# A minibinder on the helical face of peptidoglycan-associated protein

A lone tyrosine stands out among the alanines and polar side chains of a mostly helical site on peptidoglycan-associated protein from Gammaproteobacteria. The binder facing it is a helical miniprotein of 77 residues. Every structure and outcome described here is computed by prediction, and no binding has been measured.

Target sequence: MAGCTSTKTEDESADTMQPMTEQPETVQPAEPAPAPEPVKPSVSTRDTLLFPINDVDTEELPGIFYFDFDQAIVKRSGHAELNKHAKALADDPSLRVRLEGHADERGTREYNLALGERRANAVKAYLMSQGALASQIEVISYGEEKPAVDGHNEAAWAKNRRVQIVYKK

Starting binder: DNREVYTEALDNAFENGKSYETIKKLIDFILEQSKDSIDMIEFLINFLKFYEKDDKNAKKLIKALKKYLKEKKKKAQ

A model of the two together, with the target as the first chain:
Amino acid sequence: MAGCTSTKTEDESADTMQPMTEQPETVQPAEPAPAPEPVKPSVSTRDTLLFPINDVDTEELPGIFYFDFDQAIVKRSGHAELNKHAKALADDPSLRVRLEGHADERGTREYNLALGERRANAVKAYLMSQGALASQIEVISYGEEKPAVDGHNEAAWAKNRRVQIVYKK
Amino acid sequence: DNREVYTEALDNAFENGKSYETIKKLIDFILEQSKDSIDMIEFLINFLKFYEKDDKNAKKLIKALKKYLKEKKKKAQ
Repeated sequence: MAGCTSTKTEDESADTMQPMTEQPETVQPAEPAPAPEPVKPSVSTRDTLLFPINDVDTEELPGIFYFDFDQAIVKRSGHAELNKHAKALADDPSLRVRLEGHADERGTREYNLALGERRANAVKAYLMSQGALASQIEVISYGEEKPAVDGHNEAAWAKNRRVQIVYKK
Repeated sequence: DNREVYTEALDNAFENGKSYETIKKLIDFILEQSKDSIDMIEFLINFLKFYEKDDKNAKKLIKALKKYLKEKKKKAQ
């Protein structure tokens, strides 16, 4: 007889409830406490994006994207981070950003103002290609007027050829 | 002129299967940057032909752009 009176063998399930043993494999959860809501993107006190890395933790996303001399091409090395920004924007239409375009000091102020704007618009086009809305994205250019690093050398210029993403609260 | 930047963004949108609405909004932004120049409209039509066979959104966009191009050429006389 295969029976076991085990009765409550693996088979019945109703109350399988009942089997079947007062089976306390269930911990009595605190029913009134719903599961915590998943963490979602939010704006930090530094106007950066805190992006979820799992159900509980966030990371501050890099918000600065660099360019080669005299170019407005978004580098492939920036795509992974830009995709995270674009996902946050696409998933929350109330999020707003300003893209601040910059150039290094070489060239005229007028030329560099236009170059900064082209760079910021390139980042905007990329974010939109990944689902962000144009209405979420403001573009402004500072040209050469707000360097991140003062200096007249390639090390400084490379850090100044950039677009900064600034989240608005 | 940011044509290479714009074509890269459009390629990304098509390769990721973005909706017609997303791609159209991107095209509208691109046109705005060129002040809806006839040259840019023609460029976009030609670029979109690369996707025409495999993507029905490209077909719809080409049709809309050709209509817009006719209107622009009529006004330019």

The tyrosine is the target's Tyr126, on a helical stretch that runs from Arg118 to Gln130. The binder lays its first two helices, and the loop between them, against this stretch. Each round makes one or more substitutions in the template, meaning the best design so far, and compares the variant with it.

## The surface around the target's Ala125 and Ser129

Round 1 changes the binder's Ala13 to Leu. On this prediction, the substitution would make binding much weaker. Ala13, in the first helix, rests against the target's Ser129, and with leucine there the binder has no reliable placement. The likely reason is space: a methyl group lets two helices approach closely, whereas a larger, branched side chain would hold them apart.

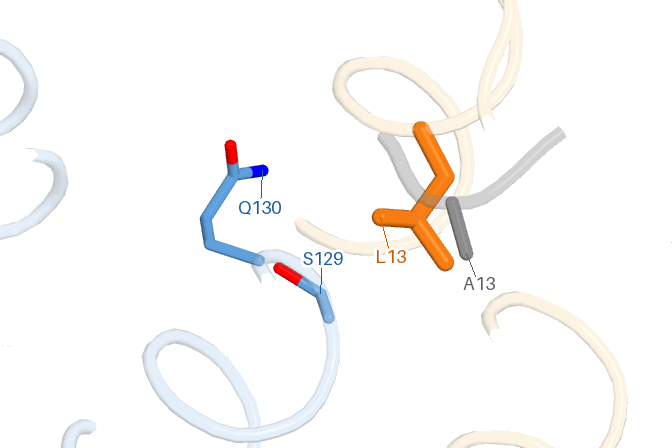
Ala13 to Leu beside the target's Ser129 and Gln130, with the old side chain gray, the new one orange and target residues blue. Dashes in these pictures mark polar contacts in a single prediction; only those that persist from model to model count as bonds in the text.

Round 2 changes Leu26 to Asn and Phe29 to Gln in the binder's second helix. The predicted affinity of the variant, set against the template, comes out far behind. Leu26 covers the target's Ala125 and Ser129, while Phe29 spreads over Asn121, Lys124, Ala125 and Met128. With amides in both places, no dependable complex emerges. Polar groups are costly to bury and probably suit this patch poorly, though the two effects cannot be separated.

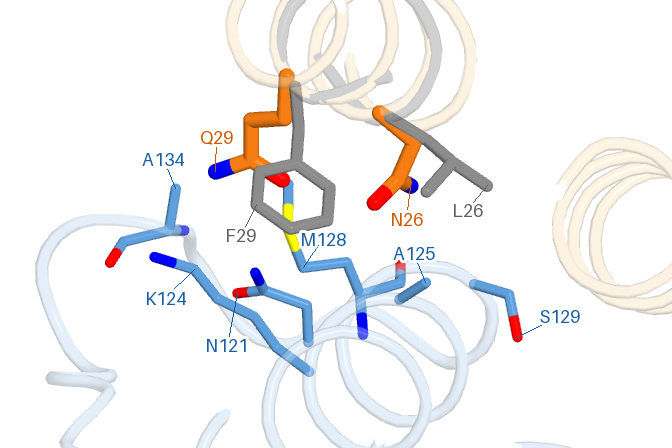
Leu26 to Asn and Phe29 to Gln, overlaid on the template's pose near the target's Asn121, Ala125, Met128 and Ser129.

Round 3 changes Leu26 to Met and Phe29 to Leu. If these are introduced, the computed verdict for binding is severe impairment. The template's contacts around the target's Ala125 give way to an uncertain arrangement. Both new residues are hydrophobic, which suggests that shape matters too: methionine is more flexible than leucine, and leucine lacks a ring's broad face.

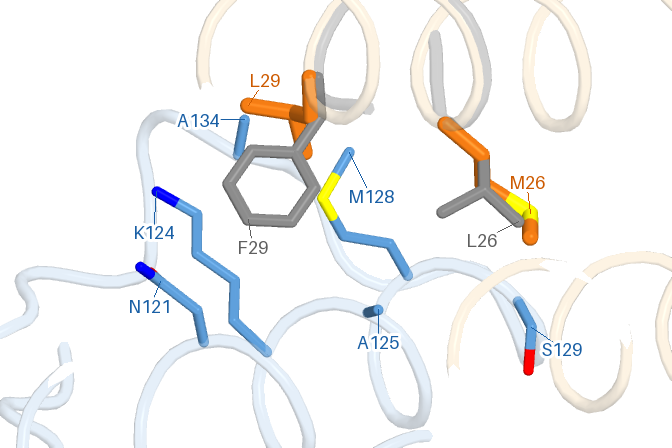
Leu26 to Met and Phe29 to Leu, overlaid on the template's pose near the target's Lys124, Ala125, Met128 and Ser129.

Round 4 changes Lys25 to Leu and Gln33 to His, both in the second helix. Evaluated by prediction, the pair hurts binding badly. In the template, Lys25 only grazes the target's Met128 and Leu133, and Gln33 forms a hydrogen bond with its Asn121. The variant cannot be positioned with any certainty, leaving no new contacts to show which substitution is responsible.

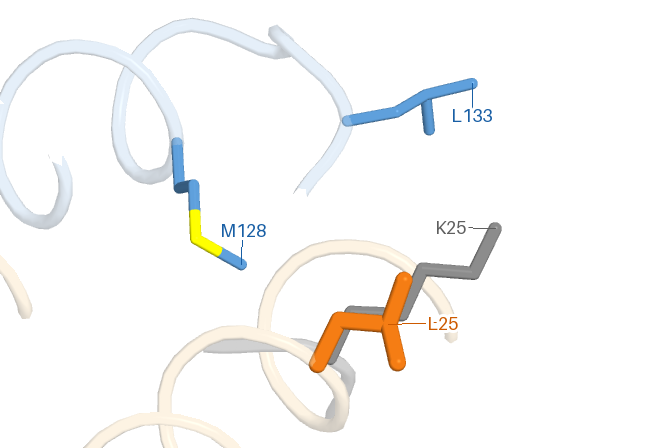
Lys25 to Leu, overlaid on the template's pose beside the target's Met128 and Leu133.

## The binder's third helix, connecting loop and neighboring positions

Round 5 changes the binder's Asp39 to Ser. In this variant, the modelled bond with the target is stronger than in the template. Position 39 lies in the third helix, where neither residue makes lasting contact with the target. The substitution removes a negative charge, but the contacts do not explain the gain. Ser39 enters the template.

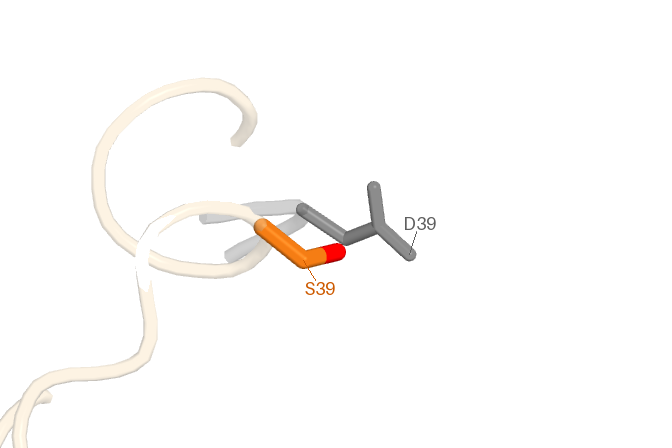
Asp39 to Ser, with no target residue near enough to be drawn.

Round 6 changes Lys25 to Ala and Phe29 to Asn. On this prediction, the pair would make binding far weaker. Lys25 now leans on the target's Leu133 in the template, and Phe29 covers the patch between Asn121 and Met128. Shortening both leaves the binder without a settled position. Losing the ring is the more plausible cause, given its wider reach, although it is not tested alone here.

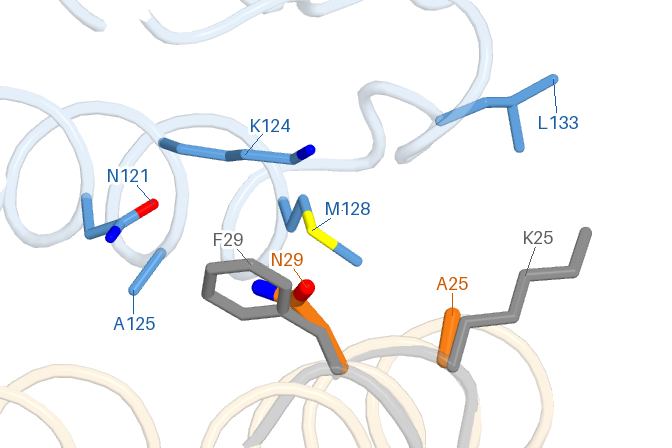
Lys25 to Ala and Phe29 to Asn, overlaid on the template's pose near the target's Asn121, Ala125, Met128 and Leu133.

Round 7 changes Lys18 to Arg, in the binder's connecting loop, and Lys25 to Asn. The variant's computed affinity comes out far ahead of the template's. Lys18 simply lies against the target's Gln130, whereas arginine keeps that contact and adds a hydrogen bond, a task suited to its guanidinium group. Asn25 only brushes Met128 and Leu133, loosening the contact lysine had with the latter. The new hydrogen bond is an attractive explanation, but the gain belongs to the pair, and both are carried forward.

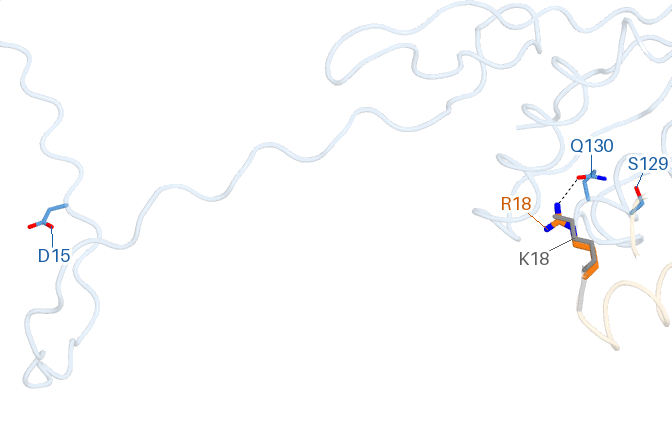
Lys18 to Arg with the target's Asp15, Ser129 and Gln130.

Round 8 changes Ala13 to Glu and Leu26 to Ala. With these introduced, the expected verdict is a large impairment of binding. Both original residues touch the target's Ser129, with Leu26 also reaching Ala125, and the variant yields no trustworthy complex. Glutamate may crowd the space, as inferred for leucine at position 13, while alanine at position 26 may leave a hollow.

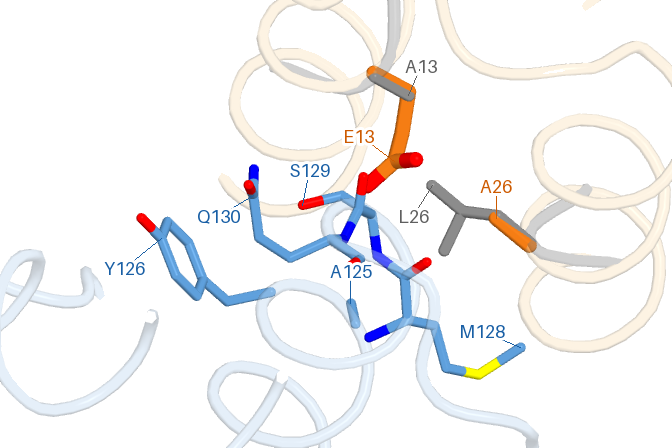
Ala13 to Glu and Leu26 to Ala, overlaid on the template's pose near the target's Ala125, Tyr126, Ser129 and Gln130.

## The target's Met128 flank and the approach to Arg118

Round 9 changes Glu4 to Asn, in the binder's first helix, and Phe29 to Leu. In the computed evaluation, this combination hurts binding considerably. Position 4 gives up a faint contact with the target's Ile73. Leu29 still meets Asn121, Lys124 and Ala125 but no longer reaches Met128.

Elsewhere, the binder's Asn2 loses its hold on the target's Arg118, and Arg18 switches its hydrogen bond to the backbone of Gln130. The binder's Asn25 and Gln33 settle against Ala134 and Asn121, respectively, without making up the deficit. Leucine seems too small to span the patch, though Asn4 may share the blame.

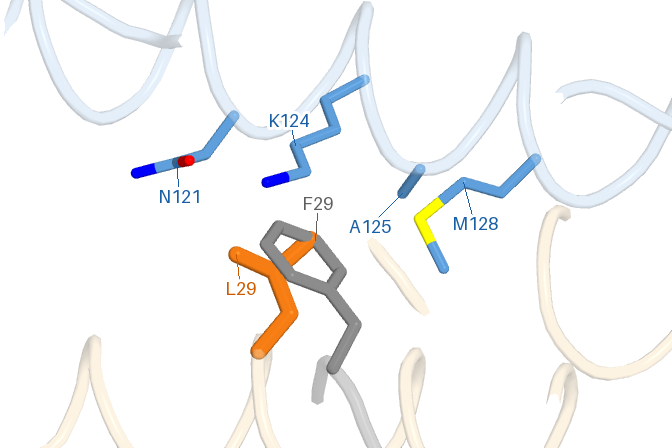
Phe29 to Leu among the target's Asn121, Lys124, Ala125 and Met128.

Round 10 changes Thr22 to Val in the second helix. The variant's predicted bond with the target is about as strong as the template's. Threonine skims the target's Met128, Ser129 and Gly131, while valine sits more firmly against Gly131 alone. The two side chains are similar in shape, and exchanging hydroxyl for methyl apparently matters little at this edge. Thr22 stays.

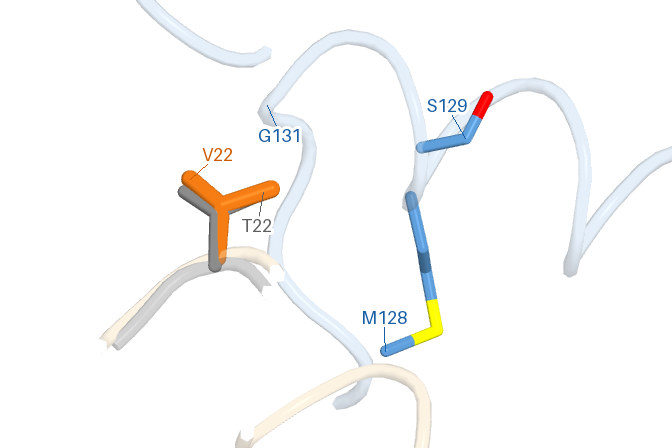
Thr22 to Val beside the target's Met128, Ser129 and Gly131.

Round 11 changes Leu26 to Ser and Phe29 to Ile. On this prediction, binding would become much weaker. The original pair shares the surface around the target's Ala125, and its replacement gives no convincing docked arrangement. Serine offers little nonpolar surface, and isoleucine is shorter than phenylalanine and less suited to a helix than leucine, so either could contribute.

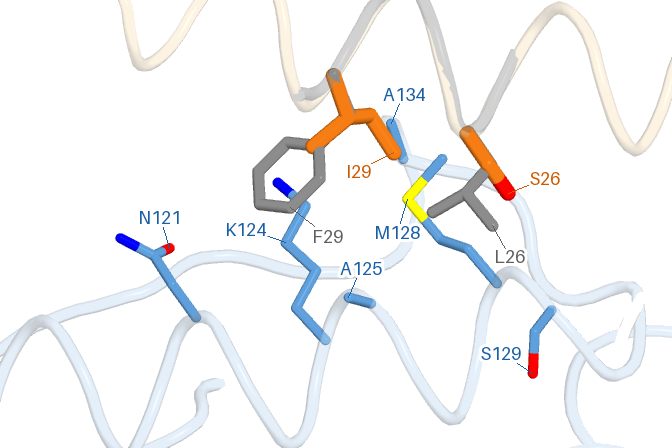
Leu26 to Ser and Phe29 to Ile, overlaid on the template's pose near the target's Asn121, Ala125, Met128 and Ser129.

Round 12 changes Asn2 to Phe, just before the binder's first helix, and Tyr6 to His within it. Set against the template, the modelled affinity comes out well behind. Asn2 lies along the target's Arg118 and hydrogen-bonds to its backbone. Phenylalanine has no side-chain donor and makes no persistent contact. Tyr6 rests on the target's Ala125, which the smaller histidine scarcely reaches. The binder's Val5 picks up Ala72, but the two lost contacts together appear to outweigh it.

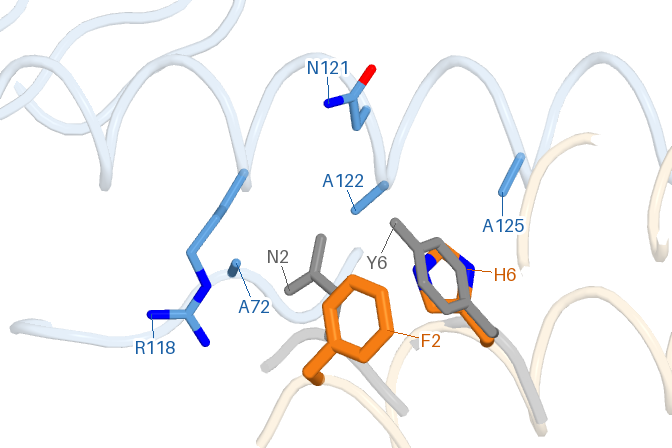
Asn2 to Phe and Tyr6 to His with the target's Ala72, Arg118, Asn121, Ala122 and Ala125.

Round 13 changes Phe29 to Tyr. If this is introduced, the predicted verdict for binding is impairment. The ring keeps the target's Lys124 and Met128 and gains a hydrogen bond to Asn121, but loses close packing with Asn121 and Ala125. Hydrogen bonds from the binder's Gln33 to Asn121 and from Asn2 to the Arg118 backbone also disappear.

The binder's Glu4, Asn12 and Asn16 gain contacts with Ile73, Tyr126 and Gln130, respectively, yet the balance is unfavorable. This round isolates position 29, and suggests that even an added hydroxyl disturbs the ring's fit.

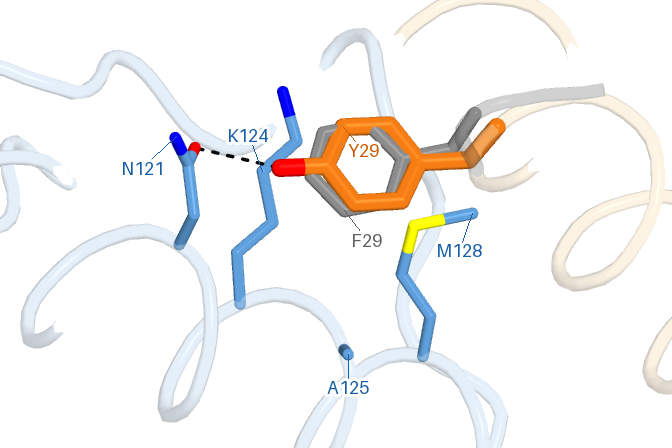
Phe29 to Tyr among the target's Asn121, Lys124, Ala125 and Met128.

## The target's Tyr126 and Arg76

Round 14 changes Asn12 to Ala in the first helix and Gln33 to Ala in the second. Evaluated computationally, the pair helps binding. Asn12 has only glancing contact with the target's Tyr126, Ser129 and Gln130, whereas Ala12 nestles against the tyrosine. Ala33 gives up the hydrogen bond to Asn121 and hardly meets that residue.

The binder's Glu8 now forms a salt bridge with the target's Arg76, Val5 trades Ile73 for Ala72, and Asn2 loses its backbone hydrogen bond to Arg118. A small nonpolar residue may let the first helix sit better against Tyr126, and alanine generally favors helices, but neither substitution can be credited alone. Both join the template.

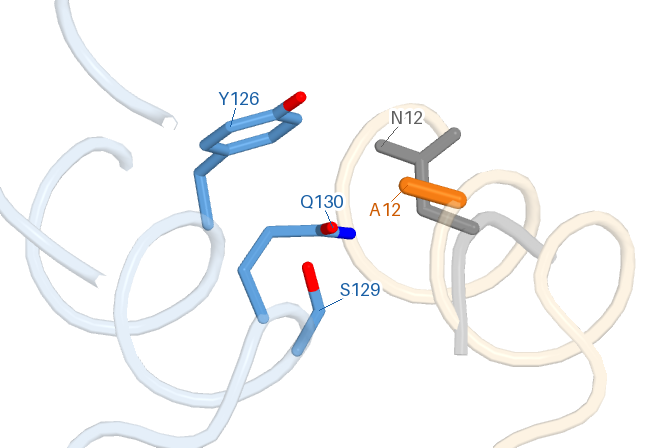
Asn12 to Ala beside the target's Tyr126, Ser129 and Gln130.

Round 15 changes Glu8 to Gln and, in the binder's fourth helix, Ala76 to Leu. In this variant, the bond with the target is expected to be about as strong as in the template. Neutral Gln8 loses the salt bridge to the target's Arg76 and only brushes Ile73 and Val74. The binder's position 76 stays clear of the target, Val5 regains Ile73, and Ala9 slips off Tyr126. The salt bridge may be worth little, or other changes may offset its loss. The template is retained.

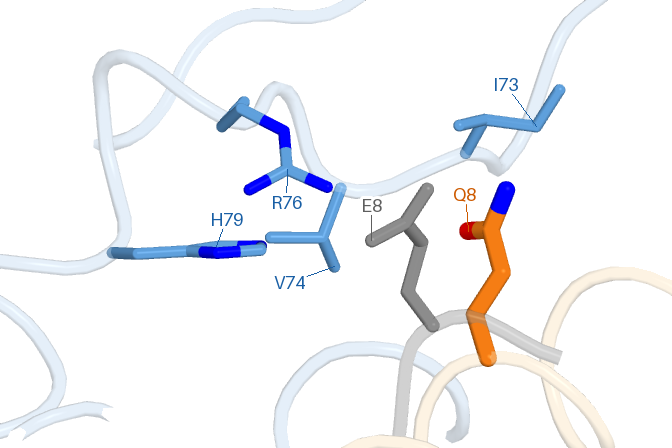
Glu8 to Gln near the target's Ile73, Val74, Arg76 and His79.

## What the target asks of a binder

The best design is that of round 14, carrying Asn12 to Ala, Lys18 to Arg, Lys25 to Asn, Gln33 to Ala and Asp39 to Ser. It is predicted to bind far better than the starting design, through a confidently modelled interface.

Final binder: DNREVYTEALDAAFENGRSYETIKNLIDFILEASKDSISMIEFLINFLKFYEKDDKNAKKLIKALKKYLKEKKKKAQ

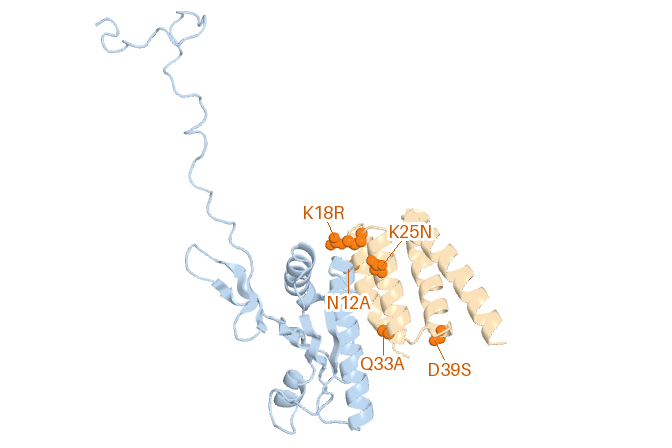
The final complex, with the target pale blue, the binder pale orange and the side chains that differ from the start as orange spheres.

The predictions favor a closely fitted nonpolar center over the target's Ala125 and Ser129. The binder's Phe29 spans Asn121 to Met128, with Leu26 beside it and Tyr6 covering Asn121 and Ala125. The evidence is most direct for Phe29, since positions 26 and 6 change only in pairs. Along the first helix, small side chains are preferred: Ala13 against Ser129, and Ala9 and Ala12 by Tyr126, with Val5 further along on Ala72 and Ala122.

At the rim, the favored design uses polar residues. The binder's Arg18 hydrogen-bonds to the target's Gln130 and the backbone of Ser129, Asn16 also bonds to Gln130, and Asn2 lies against Arg118. The Glu8 salt bridge and the original Gln33 hydrogen bond appear dispensable in the combinations tried, and position 22 accepts threonine or valine.

The predictions argue against bulk at position 13 and against smaller, more polar or differently shaped replacements for the Leu26 and Phe29 pair. Above all, they discourage trading the close fit around the target's Ala125 for an extra hydrogen bond.